# A minibinder against a nuclear transport factor 2 family protein

The target was a nuclear transport factor 2 family protein from Alphaproteobacteria, or possibly one domain of it. Its site comprised helices and adjoining loops, with acidic side chains set among nonpolar ones.

Target sequence: MLETRDIVDIQQLEAFCHHAVDHEDQSLLHLAFTEDARFDGRLCGGPLCEGLDAIIDFFALGKPPHPPAHHMTNCWVYEDGDTVRVKMKWMVPDPESGRMYGGVNDDIVVRTEDGWRIQERIATAKYPGMLGGGEATAEG

Starting binder, 74 residues: SEGDVGGETPEETEARYQQNLLMLALYTANLKKVLASIANGVEPSGGTREILEANAAWLKRRIAKLKKIIKAMQ

The predicted pose of the binder on its target:
């Protein structure tokens, strides 16, 4: 059973991860994910990344372009049997248009000797506002 | 045409090679900045000396791995 301190530490991990994604040096993500972590961005226009190296490469490469200002809200930490899960919403503004887009992450987090780390993240886009700007021309 | 085999196409192989070259350049530049911060005693926003040293170690390992991968693709 999670203690209150664990919930706070997991929420801090998730906040740090979003700061690390926005940081100019995404090697910081080695402090957020396990070595064998999975990041599944396929429901978000991104790839499936297997392992920490692939995850950091993906964010450092910035393909597709990754806006530098993630805002995480509704961070819900809960137990699913022996698995600790986190669900949260993320929103990002497009710096050019000011349109918001965002989605959800479904994470599995694990306790390590160095603290809590993300073992799996599935990112799902819910607000495709970036593409909405281009699709606005399609109503002509 | 071997497109029905489970391997990469030549276009996919070239794209992956170019991505590895780009990643090598990006991580090399990042390592330079991290090492300069360590040497000058300047802690950038969001990091301590311990974090900077851990990041430098990760970057060194990743750069070495990328160099091996790139060499094997040549």
């Amino acid at each position: 059973m999670l203690e209150t301190r664990d919930i706070v530490d997991i929420q801090q991990l998730e906040a740090f991860c979003h700061h690390a994604v926005d940081h100019e040096d995404q090697s910081l993500l080695h402090l957020a994910f396990t070595e064998d972590a999975r990041f599944d961005g396929r429901l978000c226009g991104g790839p499936l990344c297997e392992g920490l190296d692939a995850i950091i490469d993906f964010f450092a490469l910035g393909k597709p372009p990754h806006p530098p200002a993630h805002h995480m809200t509704n961070c819900w930490v809960y137990e699913d049997g022996d698995t600790v899960r986190v669900k949260m919403k993320w929103m990002v503004p497009d710096p050019e248009s000011g349109r918001m887009y965002g989605g959800v992450n479904d994470d599995i987090v694990v306790r390590t000797e160095d603290g809590w780390r993300i073992q799996e993240r599935i990112a799902t886009a819910k607000y495709p506002g970036m593409l909405g700007g281009g699709e606005a021309t399609a109503e002509g | 045409s071997e497109g029905d085999v489970g391997g990469e196409t030549p276009e996919e192989t070239e794209a992956r090679y170019q991505q590895n070259l780009l990643m090598l350049a990006l991580y090399t530049a990042n390592l330079k900045k991290v090492l300069a911060s360590i040497a000058n005693g300047v802690e950038p926003s969001g990091g301590t000396r311990e974090i900077l040293e851990a990041n430098a170690a990760w970057l060194k390992r990743r750069i070495a791995k990328l160099k091996k991968i790139i060499k094997a693709m040549q």

The binder faced this site with its second and third helices and the loop between them. Every verdict on binding came from a prediction, and the structures too were computed rather than measured. Each candidate was made from the best design so far, and its changes were carried forward only if it improved on that design.

## The two helices and their connecting loop

The first candidate carried Y27T/I51L/L59A. Binder Tyr27 had lain against target Ile56, Asp57 and Ala60, hydrogen-bonding to the aspartate, while binder Ile51 and Leu59 had touched target Leu31 and Ser27, respectively. The predicted grip was greatly loosened. No reliable bound arrangement emerged; smaller side chains at 27 and 59 may have left gaps, but no single change could be blamed.

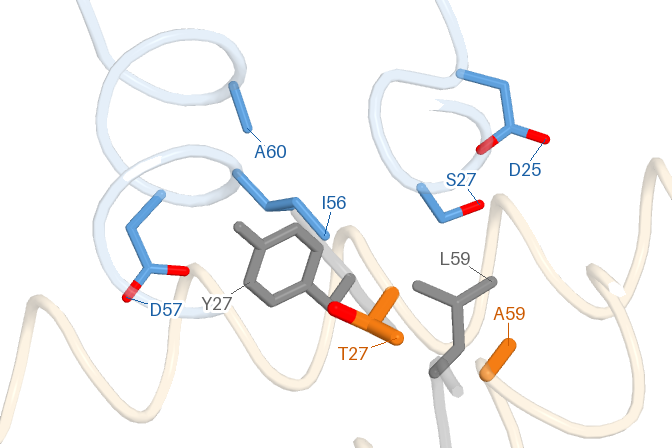
Y27T and L59A near target Ser27, Ile56, Asp57 and Ala60, with old side chains gray, new ones orange and target residues blue. The close-ups each come from a single predicted structure, whose polar contacts are dashed; a bond that most other predictions lack is treated as absent in the text.

G47F replaced a binder loop glycine that had no lasting contact with the target. The swap gave a stronger predicted binder, which became the best design so far. The new ring lay against target Phe16, His23 and Leu28, probably burying surface that glycine could not cover. Hydrogen bonds also appeared from binder Asn30 and Asn55 to target Asp25, and from the backbone of binder Ala54 to target His30.

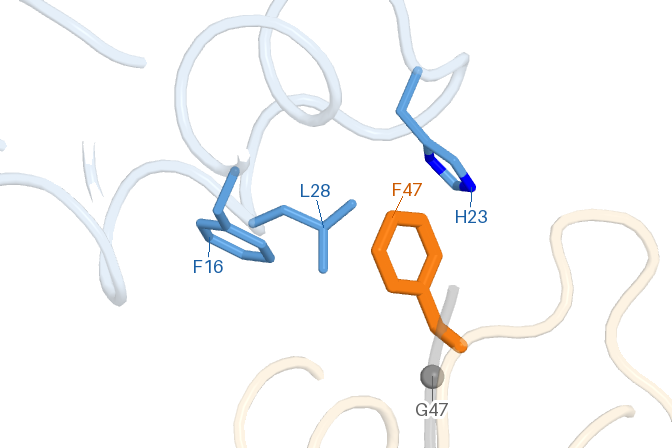
G47F with target Phe16, His23 and Leu28.

E43L/F47K exchanged that ring along with binder Glu43, which had grazed target His23. The variant was predicted to perform worse than the best design so far. Binder Leu43 found no regular partner, while Lys47 formed a salt bridge with target Asp25 and kept only Leu28 of the ring's neighbors. The ion pair may have been a poor substitute for aromatic packing, though either change could have contributed.

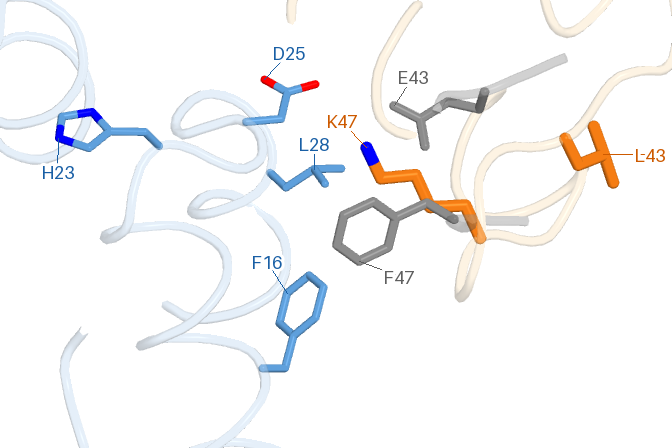
E43L/F47K with target Phe16, His23, Asp25 and Leu28.

E43Y altered only the binder glutamate at the fringe of target His23. The modelled grip slackened. The tyrosine made no persistent contact, and binder Tyr27 parted from target Ala60. Position 43 may have suited a charged, water-facing residue, but its contacts offered little explanation.

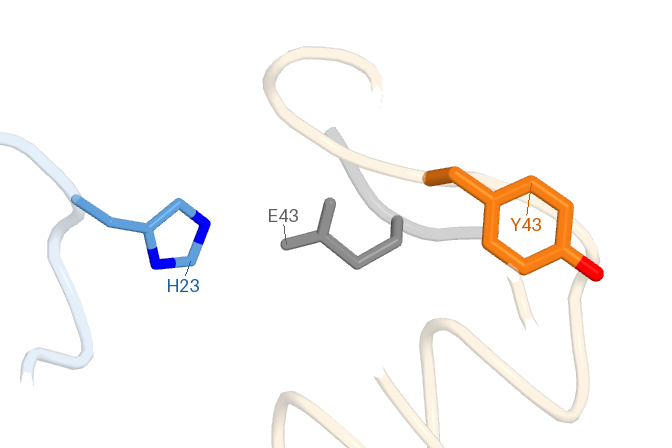
E43Y beside target His23.

## Around target His23, Asp25 and Ser27

W58R replaced the tryptophan of the binder's third helix, which had rested on target Ser27, His30 and Ile56. Swapping in arginine left a far weaker predicted binder, one that could not be placed on the target with confidence. A flexible, charged side chain probably could not reproduce the packing of the broad indole ring.

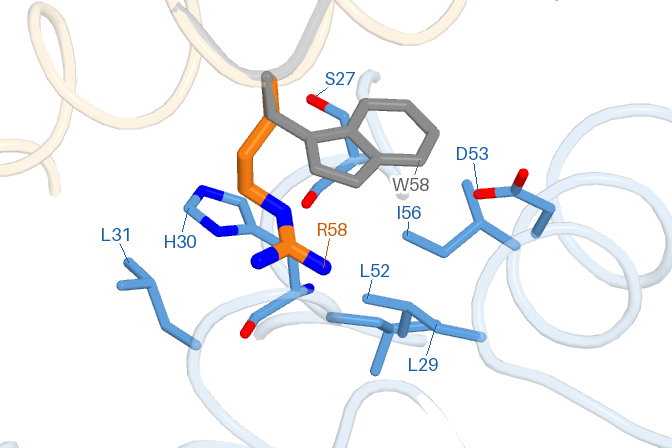
W58R laid onto the earlier design's pose, with target Ser27, His30, Asp53 and Ile56.

N30E changed a binder asparagine in the second helix that had touched and hydrogen-bonded to target Asp25. In the prediction, this variant fell below the best design so far. The glutamate stayed against the aspartate, so a hydrogen bond gave way to neighboring negative charges, which likely repelled each other.

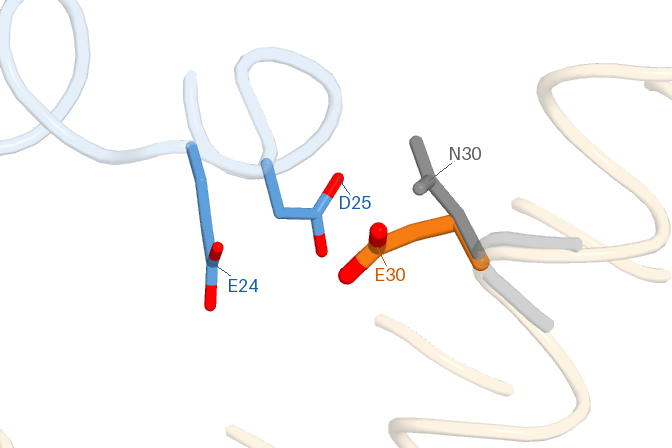
N30E with target Glu24 and Asp25.

The binder was next altered by L59M, at the leucine resting on target Ser27. Its computed hold weakened. Methionine kept that contact and also reached target Asp25, but binder Asn30 lost its hydrogen bond to the aspartate. The longer side chain may have disturbed that polar pairing.

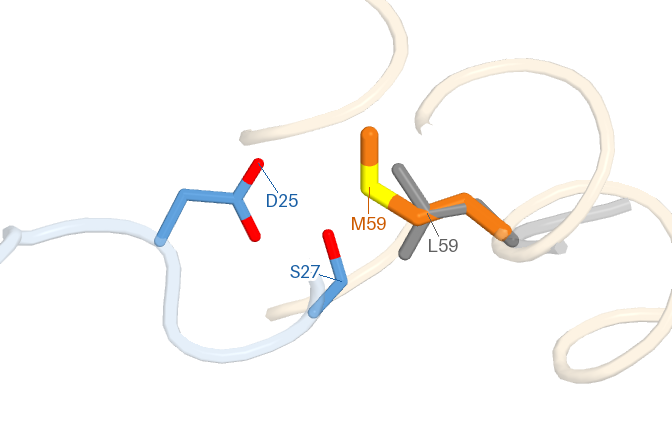
L59M with target Asp25 and Ser27.

S45I replaced a binder loop serine that had hydrogen-bonded to target His23. The exchange was predicted to leave a weaker binder. Isoleucine, whose side chain cannot form hydrogen bonds, made no lasting contact, suggesting that the histidine favored a polar partner here.

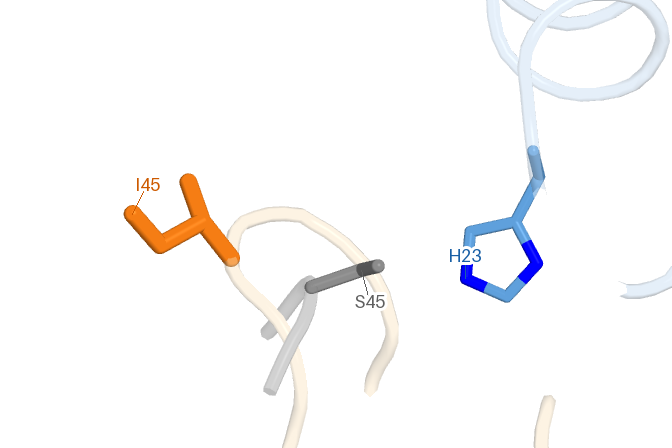
S45I beside target His23.

## The target surface from Asp53 to Lys63

R62K/K65R exchanged basic residues in the binder's third helix. Both had formed salt bridges with target Asp53, and binder Arg62 had also paired with target Asp57. The variant's predicted performance was worse than that of the best design so far. Binder Lys62 paired with target Glu35 and Asp53, binder Arg65 had no regular partner, and contacts along the second helix shifted. Charge was conserved, so side-chain geometry probably mattered.

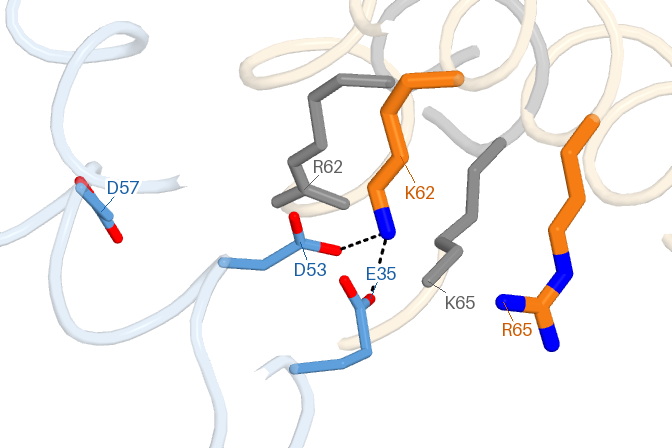
R62K/K65R with target Glu35, Asp53 and Asp57.

Y27K removed the binder tyrosine that had lain on target Ile56 and Ala60 and hydrogen-bonded to the side chain and backbone of target Asp57. The predicted grip stayed about as it was, and the change was not kept. Lysine formed a salt bridge with that aspartate, perhaps offsetting the loss of the ring, while contacts elsewhere were both gained and lost.

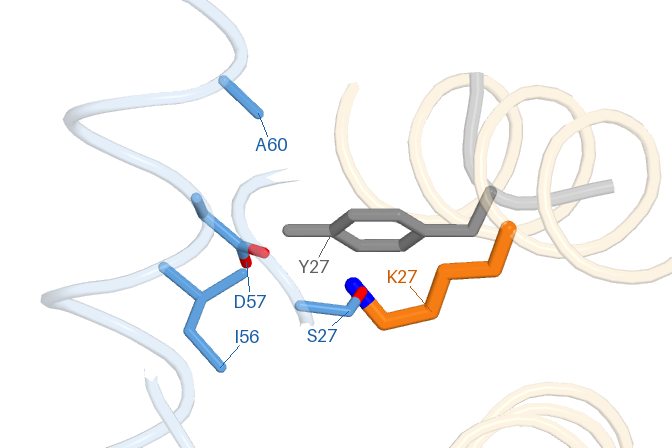
Y27K with target Ile56, Asp57 and Ala60.

L22E/M23L/S45E involved binder Leu22, which had touched target Leu61; binder Met23, which had touched target Asp57 and Leu61; and the serine bonded to target His23. These swaps yielded a stronger predicted binder and were carried forward together. The new residues retained those contacts, and binder Glu22 added a salt bridge to target Lys63, although binder Phe47 slipped off target Phe16. The ion pair was a plausible benefit, but its contribution was not isolated.

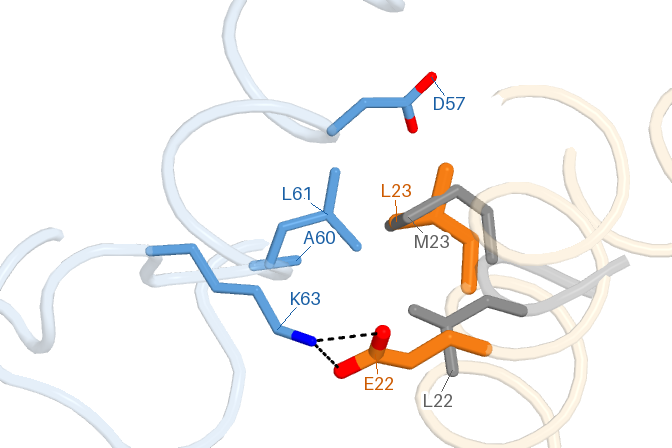
L22E and M23L with target Asp57, Leu61 and Lys63.

## Across the faces of the binder helices

N20L/V42E/N55G changed two binder residues without lasting target contacts, together with binder Asn55, which had hydrogen-bonded to target Asp25, Ser27, His30 and the backbone of Leu28. The variant was computed to be about on par with the best design so far and was set aside. Glycine only brushed the target, but binder Phe47 gained target Phe16 and His19, and binder Ile51 gained target Leu28. That packing may have compensated, and hydrogen bonds often yield little net energy because they replace bonds to water.

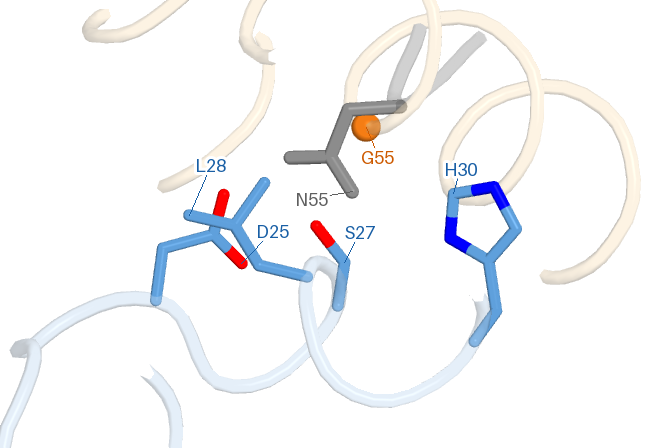
N55G with target Asp25, Ser27, Leu28 and His30.

L23I/I51W altered binder Leu23, which had lain against target Asp57 and Leu61, and binder Ile51, which had met target Leu31. The modelled grip loosened sharply. Both new residues kept the same partners, but binder Asn55 lost its packing and hydrogen bond with target His30. This hardly explained so large a drop; tryptophan's bulk or isoleucine's lower helix propensity may have played a part.

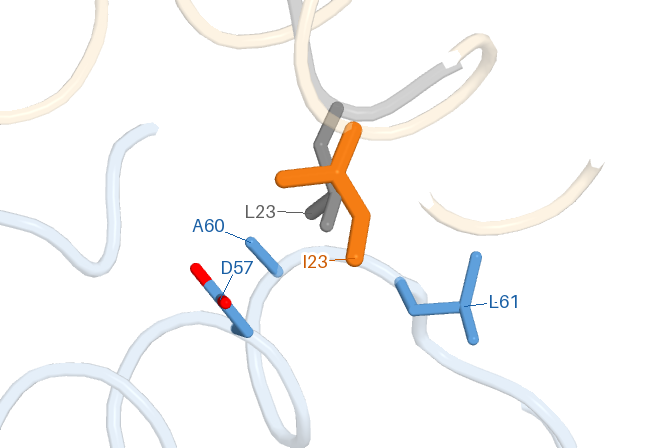
L23I with target Asp57, Ala60 and Leu61.

Y27M/W58L/L59Y replaced binder residues that together had covered target Ser27, His30, Ile56, Asp57 and Ala60. The substitutions left a much weaker predicted binder, with no dependable model of the complex. Loss of the indole was a reasonable suspect, given W58R, although the other changes could have added to the cost.

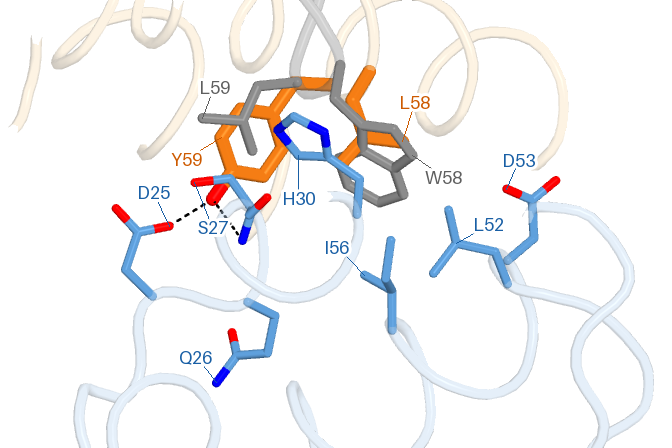
W58L and L59Y with target Asp25, Ser27, His30 and Ile56.

## The rim and outlying positions

V34T/K68R changed binder Val34, which had skimmed target Asp25, and binder Lys68, which had no regular target partner. The variant was predicted to outperform the best design so far and took its place. Threonine still only skimmed the aspartate, and arginine remained unengaged. Elsewhere, binder Leu26 met target Leu61 and binder Phe47 regained target Phe16, while binder Asn55 lost its hydrogen bond to target His30. The changed residues' own contacts did not explain the gain.

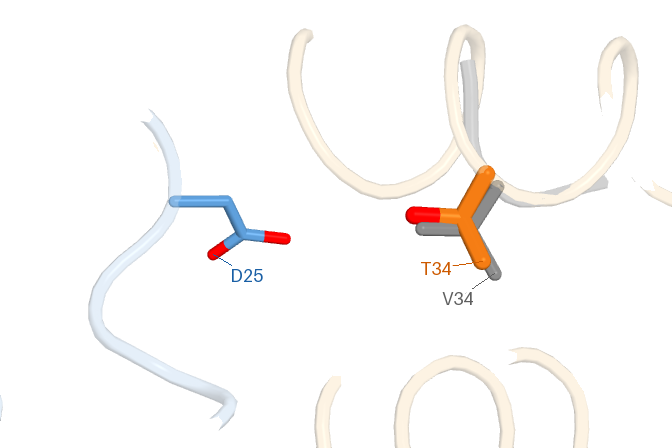
V34T beside target Asp25.

L26D put aspartate in place of that binder leucine on target Leu61. The predicted hold was weakened. Binder Asp26 formed a salt bridge with target Lys63, but binder Glu22 lost its own bridge to the same lysine. The change apparently gave up nonpolar packing merely to trade one ion pair for another.

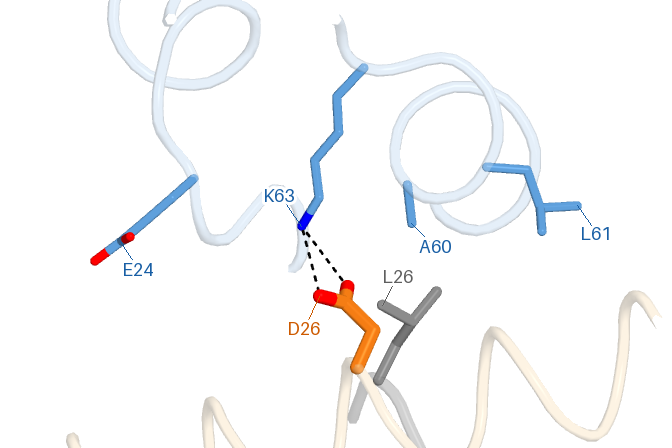
L26D with target Glu24, Leu61 and Lys63.

G6P replaced a glycine in the binder's first helix that had no persistent target contact. Swapping in proline left a roughly equal predicted binder, and glycine was retained. Proline made no lasting contact either, and the position was probably too remote to matter.

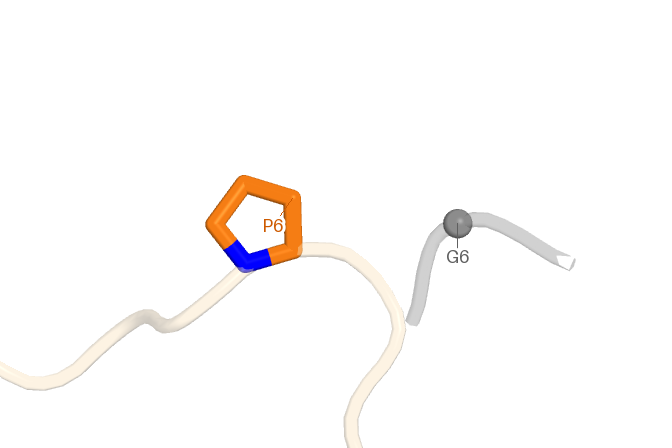
G6P with the old binder laid onto the new pose and no target residue close enough to be drawn.

## The polar contacts of the binder helices

N55W/R62Y replaced binder Asn55, nestled among target Asp25, Ser27, Leu28 and His30, and binder Arg62, paired with target Asp53 and Asp57. In the computation, the variant fared far worse than the best design so far. No trustworthy bound structure was obtained. Crowding at 55 and lost salt bridges at 62 were both plausible causes and could not be separated.

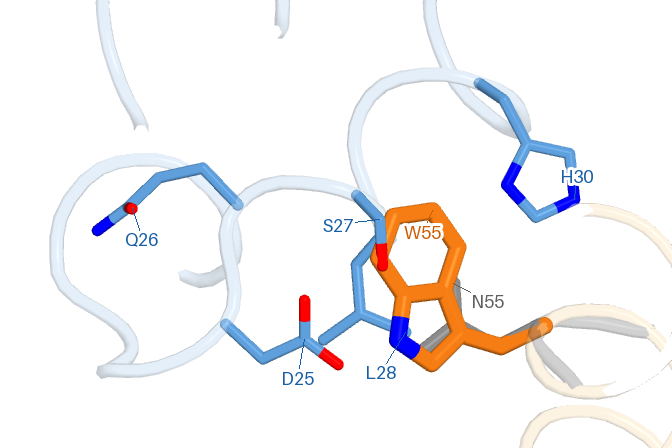
N55W laid onto the earlier design's pose, with target Asp25, Ser27, Leu28 and His30.

Q19R/N30E altered binder Gln19, which had leaned on target Leu61, and binder Asn30, which had hydrogen-bonded to target Asp25. The expected grip became far looser. Arginine preserved the leucine contact, while glutamate again brought negative charge beside the aspartate. Repulsion likely contributed, and the larger drop than with N30E alone could have reflected either Q19R or the changes adopted in between.

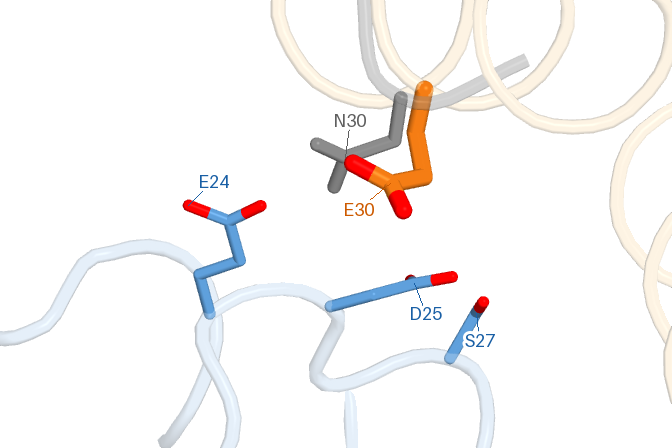
N30E with target Glu24, Asp25 and Ser27.

## What the target wants from a binder

The best design overall carried L22E/M23L/V34T/S45E/G47F/K68R. It was predicted to bind far better than the starting design, and its interface was modelled with confidence.

Final sequence: SEGDVGGETPEETEARYQQNLELLALYTANLKKTLASIANGVEPEGFTREILEANAAWLKRRIAKLKRIIKAMQ

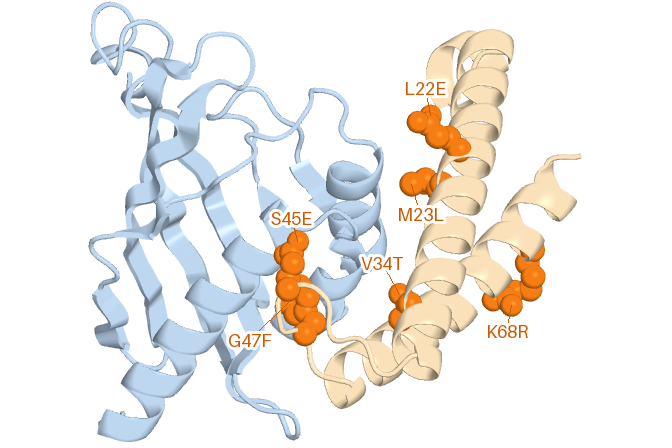
The whole final complex, with the target pale blue, the binder pale orange and side chains that differ from the start as orange spheres.

The predictions favored aromatic packing at two binder positions: phenylalanine at 47, against target Phe16, His23 and Leu28, and tryptophan at 58, against target Ser27, His30 and Ile56. Aliphatic binder residues accompanied them, with Leu23 and Leu26 on target Leu61, Ile51 on target Leu31, and Leu59 on target Ser27.

Around this packing, the predictions favored complementary polar groups. The binder did best with neutral Asn30 beside target Asp25, a hydrogen-bonding residue at 45 for target His23, and Arg62 and Lys65 facing target Asp53, the arginine also reaching target Asp57. Tyrosine and lysine at binder position 27 served about equally beside that second aspartate. Binder Glu22, paired with target Lys63, belonged to a favorable combination, and binder position 55 accommodated asparagine or, alongside other changes, glycine.

The predictions disfavored acidic residues at binder positions 26 and 30, tyrosine at 43, isoleucine at 45, methionine at 59 and removal of the tryptophan at 58. Combinations placing tryptophan at 51 or 55 also fared very poorly. Where a new salt bridge came at the expense of existing nonpolar packing, no candidate improved in predicted binding.